The target is a carrier domain-containing protein from Streptomycetaceae: MNGRELLAQCVSAPGVLDSLTDDQDLREAGLNSGEIVLAVMRLEERLGRALDDDEIASVTTIAGIDALLRPAGGPTADTQDAA

The starting antibody Fv, with heavy (HC) and light (LC) chains each numbered sequentially, is: VH: EVQLVESGGGLVQPGGSLRLSCAASAVSVSFASMNWVRQAPGKGLEWVGEIKSKRDGSTTHYAESVKGRFTISRDDSKNSLYLQMNSLKTEDTAVYYCARRLLFPIEPDFSISFLYPWGQGTTVTVSS VL: DIVMTQTPLSLSVTPGQPASISCKSSQSLVNSYGYTGLNWVLQKPGQSPQRLIYEVSNRDSGVPDRFSGSGSGTDFTLKISRVEAEDVGVYYCMQEQDHATFGQGTKLEIK

A model of the two together, with the target as the first chain:
């Protein structure tokens, strides 16, 4: 699963994502705070862990979400599944 | 999964002391704002205090009803949050929950916050 | 501290009927950016509190759409369009503009 697919589950109007670049700020593009908070919670569910403050701050762009979804390659990385 | 599990509750006499623990899984107690909330029997929820993340200076803040008697700390090596309760009173009888304060920085100098997740609670009874 | 006042403190509702809970804060919960730190929490019998609604009107993951939140400034409302048996418990409004403070709770019962 990538950041656009995750955000599509969080927004009321998924078509808004079609016009976004990966580096565009989600709030400035019209996502409300509730949609972005839902994205954080979905990320934590997907990753099986809490995000720290720096990671939460990066959930402002599709690129930031994509970076968090990339496999870390660590000893426990095998628990991640593609959607 | 993210989990918080409280322990250390029990029966204690007024004036006594008790230390509660909150063991965290899949969340770092050092990189989150951690909070204690209590609920007296038949009463509503009451915030007890917090310890802010290391990034926010690890400062502690307490409700007036417990200030000077309760101390919040954490131990990074055990990924655990603690509530030291001294000079306990009968009105401190409650279920004690730990909770993470999720902070979402929506603006440069403002964050939206939520208490999520919550632990399942540990019961403290202060009685003669 | 910001004081949160809920009314009513108790509701007894026939299944399928609506319910409405009012919450008032002692000061505006709207910050200079227009965000409102008002949440609703449900505590079901024998369980720890669970978040229901955040930032006035946003439902948490898995919360049915029969729950809706509204309001602004100091006046907020939680509505359940059709109460079901699983909705029993105590509902709290809470502010998180500062450190968390809670309303007194509203106990919802099925009659």
């Amino acid at each position: 699963m990538n950041g656009r697919e995750l955000l599509a589950q969080c927004v009321s109007a998924p078509g808004v994502l079609d016009s976004l670049t990966d580096d565009q700020d989600l709030r400035e593009a019209g996502l409300n705070s509730g949609e972005i908070v839902l994205a954080v919670m979905r990320l934590e569910e997907r990753l099986g862990r809490a995000l720290d403050d720096d990671e939460i701050a990066s959930v402002t762009t599709i690129a930031g979400i994509d970076a968090l979804l990339r496999p870390a390659g660590g000893p426990t990385a095998d628990t991640q599944d593609a959607a | 999964e993210v989990q918080l599990v409280e322990s250390g509750g029990g029966l204690v006499q007024p004036g006594g002391s008790l230390r509660l623990s909150c063991a965290a899984s899949a969340v770092s107690v050092s990189f989150a704002s951690m909070n204690w909330v209590r609920q007296a029997p038949g009463k509503g929820l009451e915030w007890v205090g917090e310890i802010k993340s290391k990034r926010d200076g690890s400062t502690t803040h307490y409700a007036e009803s417990v200030k000077g008697r309760f101390t919040i700390s954490r131990d990074d090596s055990k990924n655990s949050l603690y509530l030291q309760m001294n000079s306990l009173k009968t009105e401190d009888t409650a279920v004690y929950y730990c909770a993470r304060r999720l902070l979402f920085p929506i603006e440069p100098d403002f964050s939206i916050s939520f208490l999520y997740p919550w632990g399942q609670g540990t019961t403290v009874t202060v009685s003669s | 501290d910001i004081v949160m006042t809920q009314t009513p403190l108790s509701l007894s509702v026939t299944p399928g009927q609506p319910a409405s809970i009012s919450c008032k804060s002692s000061q505006s919960l709207v910050n200079s950016y227009g965000y409102t730190g008002l949440n609703w929490v449900l505590q079901k019998p024998g369980q720890s509190p669970q978040r229901l609604i955040y930032e006035v009107s946003n439902r948490d993951s898995g919360v049915p759409d029969r729950f809706s939140g509204s309001g602004s400034g100091t006046d907020f409302t939680l509505k359940i369009s059709r109460v079901e048996a699983e909705d029993v418990g105590v509902y709290y409004c809470m502010q998180e503009q500062d450190h968390a403070t809670f309303g007194q709770g509203t106990k919802l019962e099925i009659k």

All structures and outcomes here are computed, so each verdict rests on a prediction rather than a measurement.

The first variant is HC Ala26Gly/Val27Phe/Leu103Ser. Initially, HC Ala26 rests against target Arg49 and shares a backbone hydrogen bond with target Ala50, which HC Val27 also touches, while HC Leu103 grazes target Ile56. The variant is a poorer predicted binder, and the starting design remains the parent. No reliable bound arrangement emerges, so contacts cannot explain the loss.

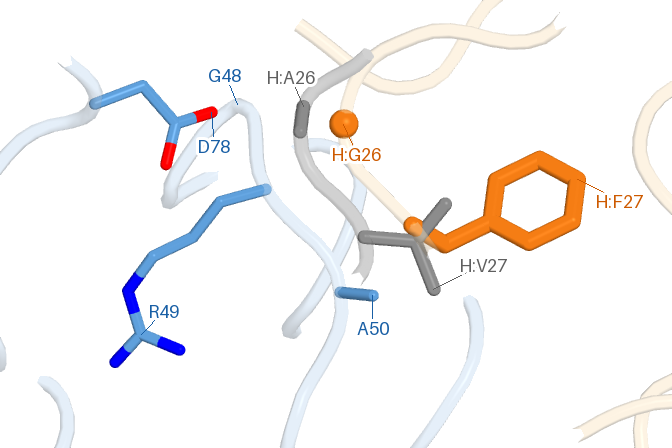
HC Ala26Gly/Val27Phe near target Gly48, Arg49 and Ala50, with old side chains gray, new ones orange and target residues blue. The close-ups each come from a single predicted structure, whose polar contacts are dashed; the text follows the consensus of the predictions, so the two can differ.

HC Phe31Lys/Arg55Asn/Phe114Met replaces two neighbors of target Asp53 and, at HC 114, a ring lying against target Val37. Predicted affinity rises, making this the parent. HC Lys31 skims target Asp52 and Asp53, HC Asn55 only grazes Asp53, and HC Met114 meets target Met41. Hydrogen bonds appear from LC Tyr54 to the target Leu38 backbone and from LC Ser61 to target Arg42. Lysine plausibly suits the acidic patch better than phenylalanine, but no replacement is isolated.

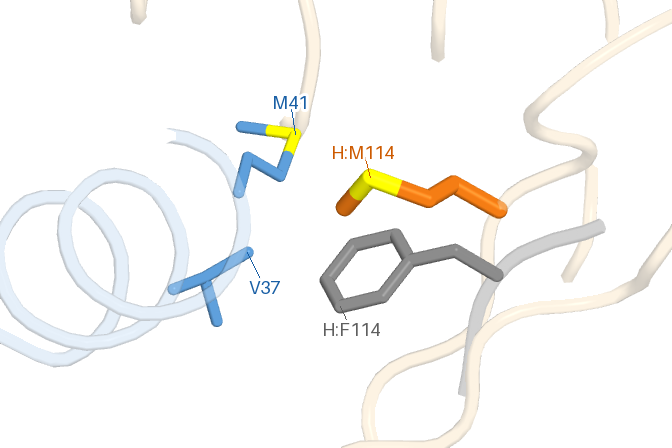
HC Phe114Met beside target Val37 and Met41.

HC Ala26Gly/Val27Phe/Asn55Lys alters the pair facing target Arg49 and Ala50, plus the asparagine near target Asp53. It underperforms in silico and is dropped. The Ala50 contacts survive and HC Lys55 pairs with target Asp54, but glycine loses the packing against Arg49. HC Arg100 trades its salt bridge with target Glu44 for one with Asp53, and LC Tyr54 loses its bond to target Leu38. These changes may outweigh the added charge pair.

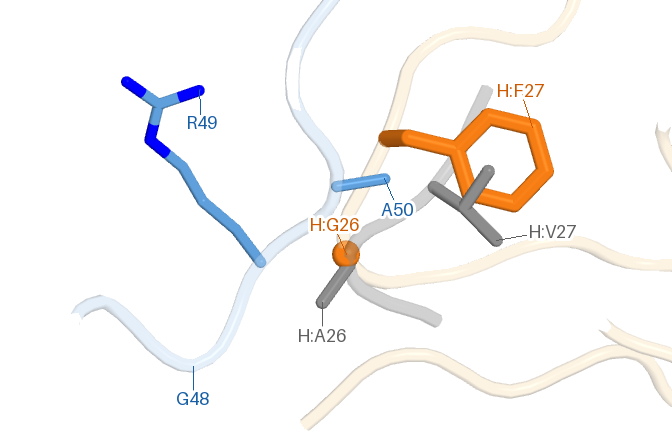
HC Ala26Gly/Val27Phe beside target Gly48, Arg49 and Ala50.

HC Arg100Val with LC Asp60Trp replaces the arginine bridging to target Glu44 and an aspartate at the fringe of target Leu38 and Met41. Computed binding goes down sharply, and the parent stays. The modelled complex is too uncertain to interpret. Removing the salt bridge and adding a bulky ring are both plausible causes.

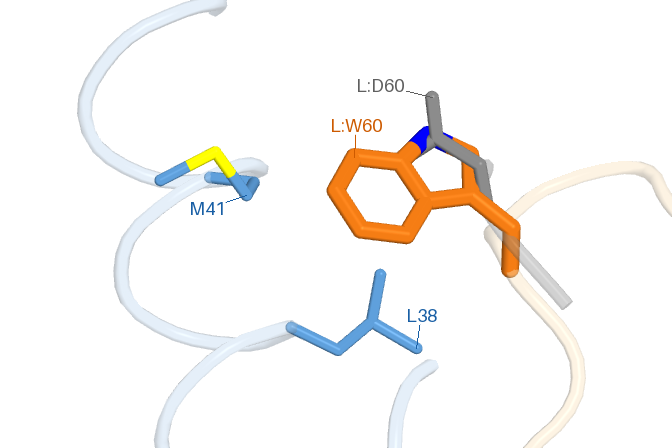
LC Asp60Trp near target Leu38 and Met41.

HC Ile106Val shortens a residue that contacts target Arg27 and Ser33 and hydrogen-bonds to Arg27 through its own backbone. The replacement is predicted to be harmless but is not adopted. The packing disappears while the hydrogen bond persists, suggesting that these side-chain contacts contribute little.

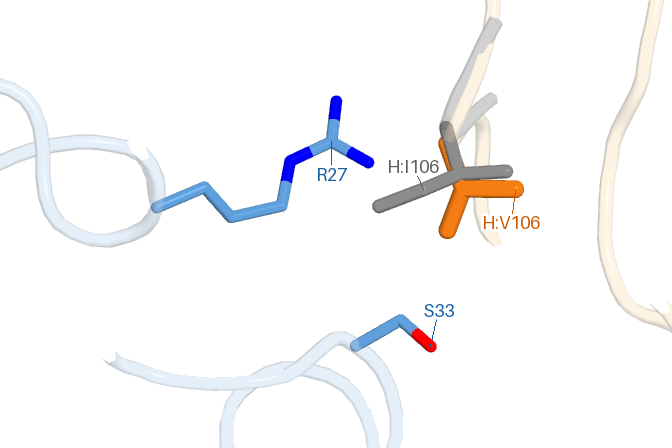
HC Ile106Val beside target Arg27 and Ser33.

LC Tyr35Gln removes a ring resting on target Ser33. Predicted affinity falls, so tyrosine stays. Glutamine finds no stable partner, and although LC Glu55 gains a hydrogen bond to Ser33, LC Tyr54 loses its bond to target Leu38. A flexible amide probably cannot supply the ring's broad packing surface.

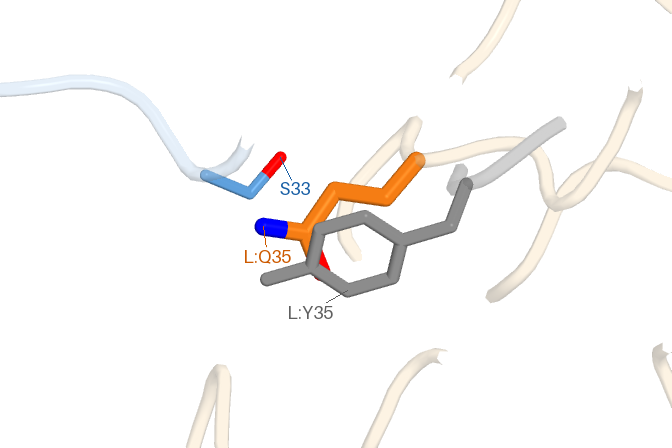
LC Tyr35Gln beside target Ser33.

HC Ala26Gly/Val27Phe/Phe104Ile changes the pair at target Arg49 and Ala50 together with a ring covering target Val37 and Val40. This poorer predicted binder is set aside. HC Ile104 keeps both valine contacts and reaches target Ile56. However, HC Gly26 loses Arg49, HC Asp56 approaches the like-charged target Asp53, and LC hydrogen bonds to target Leu38 and Arg42 vanish. The recurring HC 26/27 pair is the likelier culprit, though it is not tested alone.

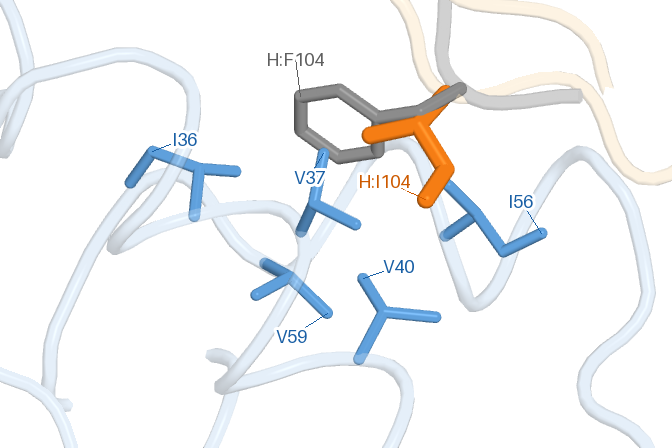
HC Phe104Ile among target Ile36, Val37, Val40 and Ile56.

HC Leu103Ile/Ile106Met varies one residue just within reach of target Ile56 and another against target Arg27 and Ser33. Computed binding is essentially unchanged, and the parent is retained. HC Ile103 remains peripheral, while HC Met106 keeps the Ser33 contact and the backbone bond to Arg27. Both positions seem to tolerate similar hydrophobic side chains.

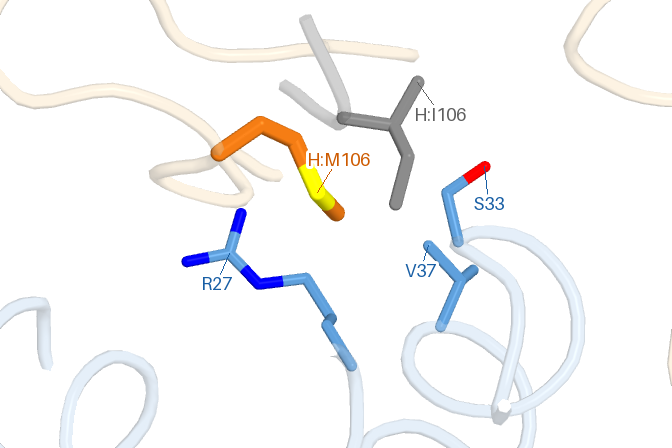
HC Ile106Met near target Arg27, Ser33 and Val37.

In HC Asn55Arg with LC Tyr54Met, the outgoing asparagine grazes target Asp53. The tyrosine lies along target Gly34, Val37, Leu38 and Met41, hydrogen-bonding to the Gly34 and Leu38 backbones. The variant outperforms the parent in silico and succeeds it. HC Arg55 forms a salt bridge with Asp53, LC Met54 preserves the packing without the hydrogen bonds, and HC Tyr116 gains contact with target Met41 and a hydrogen bond to target Glu45. Charge pairing, a more adaptable fit to the helix, or both may be responsible.

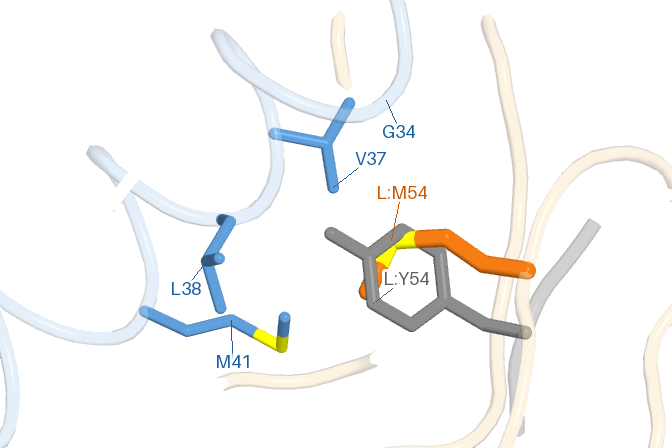
LC Tyr54Met along target Gly34, Val37, Leu38 and Met41.

HC Ala26Leu with LC Ser61Asp enlarges the alanine at target Arg49 and Ala50 and replaces a serine touching target Arg42. The combination is predicted to be very harmful and is discarded. HC Leu26 keeps alanine's contacts, but the backbone bond between HC Glu1 and target Gly48 is lost. LC Asp61 bridges to Arg42 yet sits near target Glu45. Crowding by leucine and repulsion between the acids could each contribute.

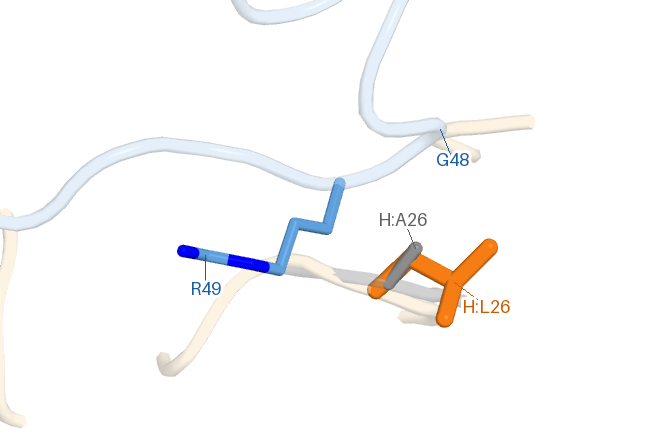
HC Ala26Leu beside target Gly48 and Arg49.

HC Leu103Tyr/Phe104Asn replaces the leucine skimming target Ile56 and the ring seated among target Ile36, Val37, Val40 and Ile56. Computed binding goes down, and neither replacement is kept. HC Tyr103 stays marginal, HC Asn104 only brushes target Ser33, and HC Ile106 loses its bond to target Arg27. A polar amide is probably a poor match for this hydrophobic patch, although the tyrosine may share the blame.

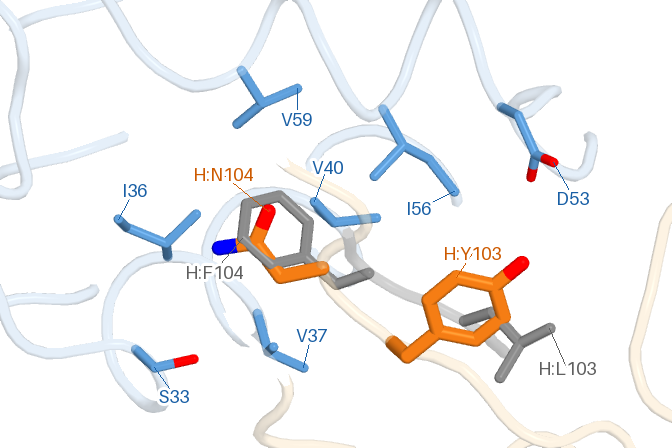
HC Leu103Tyr/Phe104Asn near target Ser33, Ile36, Val37, Val40, Asp53 and Ile56.

LC Tyr35Arg replaces a tyrosine that, in this parent, touches target Ser33 and hydrogen-bonds to target Arg27. The result is a poorer predicted binder and is not carried forward. LC Arg35 bonds to Ser33 and HC Lys31 pairs with target Asp52, but salt bridges from HC Glu107 to target Arg27 and HC Arg55 to target Asp53 break. As with glutamine, the loss of ring packing may matter.

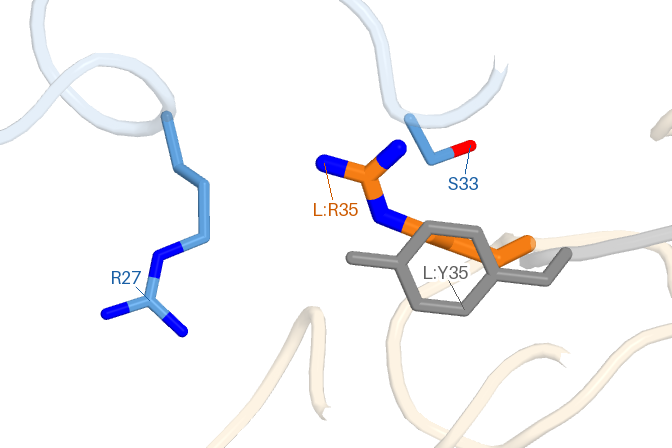
LC Tyr35Arg beside target Arg27 and Ser33.

HC Leu103Thr puts a small polar residue where leucine grazes target Ile56. Predicted affinity holds about level, leaving the parent in place. Threonine makes the same glancing contact, consistent with a side chain that adds little to the interface.

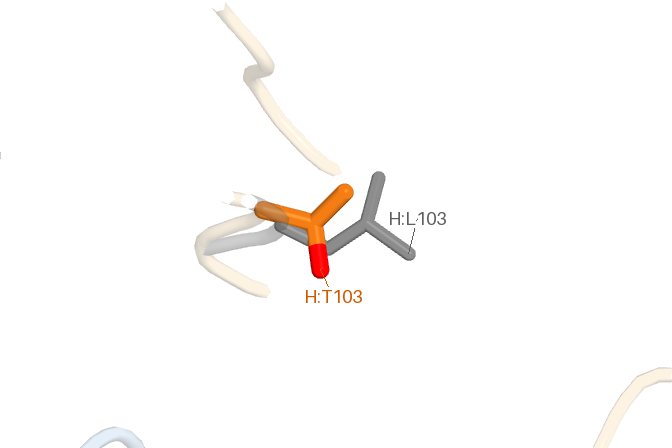
HC Leu103Thr, with no target residue close enough to be drawn.

Another variant joins HC Leu103Glu to LC Tyr33Asn/Asn58Asp. Beforehand, HC Leu103 skims target Ile56, LC Tyr33 has no lasting target partner, and LC Asn58 hydrogen-bonds to target Asn32 and touches target Gly34. It underperforms in silico and is dropped. The new residues make the same contacts, so these do not explain the decline. Elsewhere, HC Phe104 leaves target Val40 and HC Glu107 loses its bridge to target Arg27, perhaps indirect effects of the added negative charge.

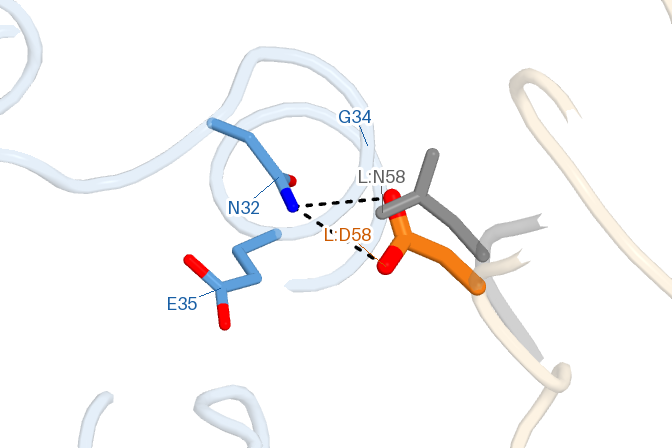
LC Asn58Asp near target Asn32, Gly34 and Glu35.

HC Ile106Met with LC Met54Tyr/Asp60Tyr changes the isoleucine at target Arg27 and Ser33, the methionine spanning target Gly34 to Met41, and the aspartate bordering target Leu38 and Met41. Predicted affinity falls steeply, and the parent stands. HC Met106 preserves its contacts. LC Tyr54 bonds to the Gly34 backbone but gives up Leu38 and Met41, while LC Tyr60 settles against Met41. HC Leu102 and Phe104 lose packing with target Val40 and Ile36, respectively. The two new rings may compete for space along the helix.

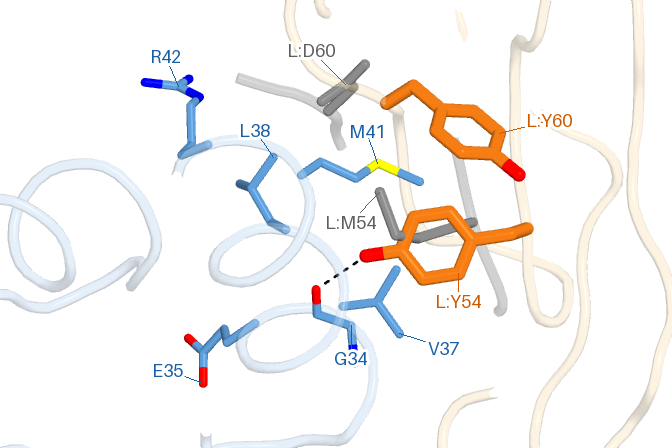
LC Met54Tyr/Asp60Tyr along target Gly34, Val37, Leu38, Met41 and Arg42.

HC Phe104Val shrinks the side chain lying among target Ile36, Val37, Val40 and Ile56. It is a far better predicted binder and becomes the parent. Valine retains all but the Ile36 contact, which HC Ile106 takes up, and HC Pro105 now meets target Ile56. A compact hydrophobic residue probably lets the loop sit closer to the target.

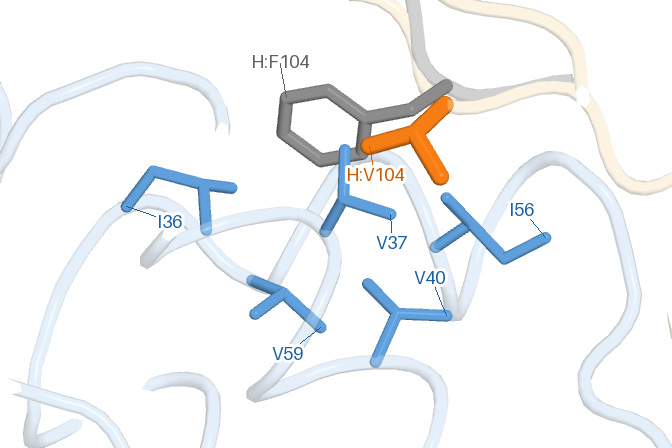
HC Phe104Val among target Ile36, Val37, Val40 and Ile56.

This variant is the best of the series, with predicted binding far above that of the starting design. It carries HC Phe31Lys/Phe104Val/Phe114Met and LC Tyr54Met, with HC 55 back at its original arginine.

Its sequence is: VH: EVQLVESGGGLVQPGGSLRLSCAASAVSVSKASMNWVRQAPGKGLEWVGEIKSKRDGSTTHYAESVKGRFTISRDDSKNSLYLQMNSLKTEDTAVYYCARRLLVPIEPDFSISMLYPWGQGTTVTVSS VL: DIVMTQTPLSLSVTPGQPASISCKSSQSLVNSYGYTGLNWVLQKPGQSPQRLIMEVSNRDSGVPDRFSGSGSGTDFTLKISRVEAEDVGVYYCMQEQDHATFGQGTKLEIK

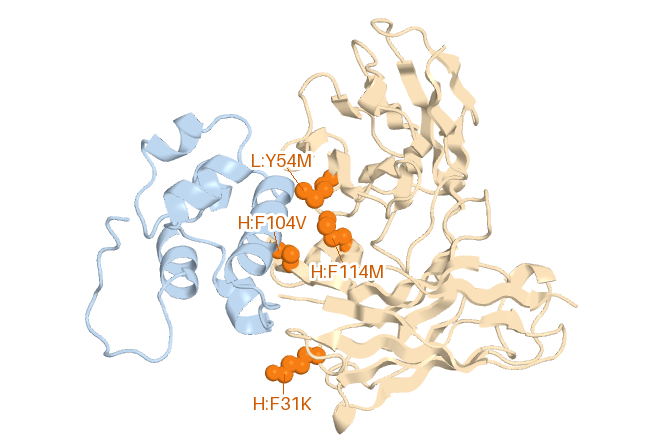
The whole final complex, with the target pale blue, the binder pale orange and side chains that differ from the start as orange spheres.

The predictions favor a hydrophobic center fitted to the target's helices. HC Leu102, Val104, Pro105, Ile106, Ile112 and Met114 cover target Ile36, Val37, Val40 and Ile56, while LC Met54 and HC Tyr116 extend the packing to target Met41. The clearest preferences, supported by single replacements, are compact, nonpolar valine at HC 104 and the tyrosine ring at LC 35. Support for lysine at HC 31 and methionine at HC 114 and LC 54 comes only from combinations. HC 103 tolerates isoleucine or threonine, and HC 106 accepts valine or methionine with its backbone bond intact.

Around this center, the predictions favor complementary charges: HC Arg55 and Arg100 opposite target Asp53 and Glu44, and HC Glu107 and LC Asp60 opposite target Arg27 and Arg42. Small nonpolar side chains at HC 26 and 27 appear to suit the backbone pairing with the target loop from Gly48 to Ala50. Judging from combined replacements, the changes to avoid are altering that pair, removing HC Arg100, or placing a polar residue at HC 104, an aromatic ring at LC 60 or an acid at LC 61 near target Glu45.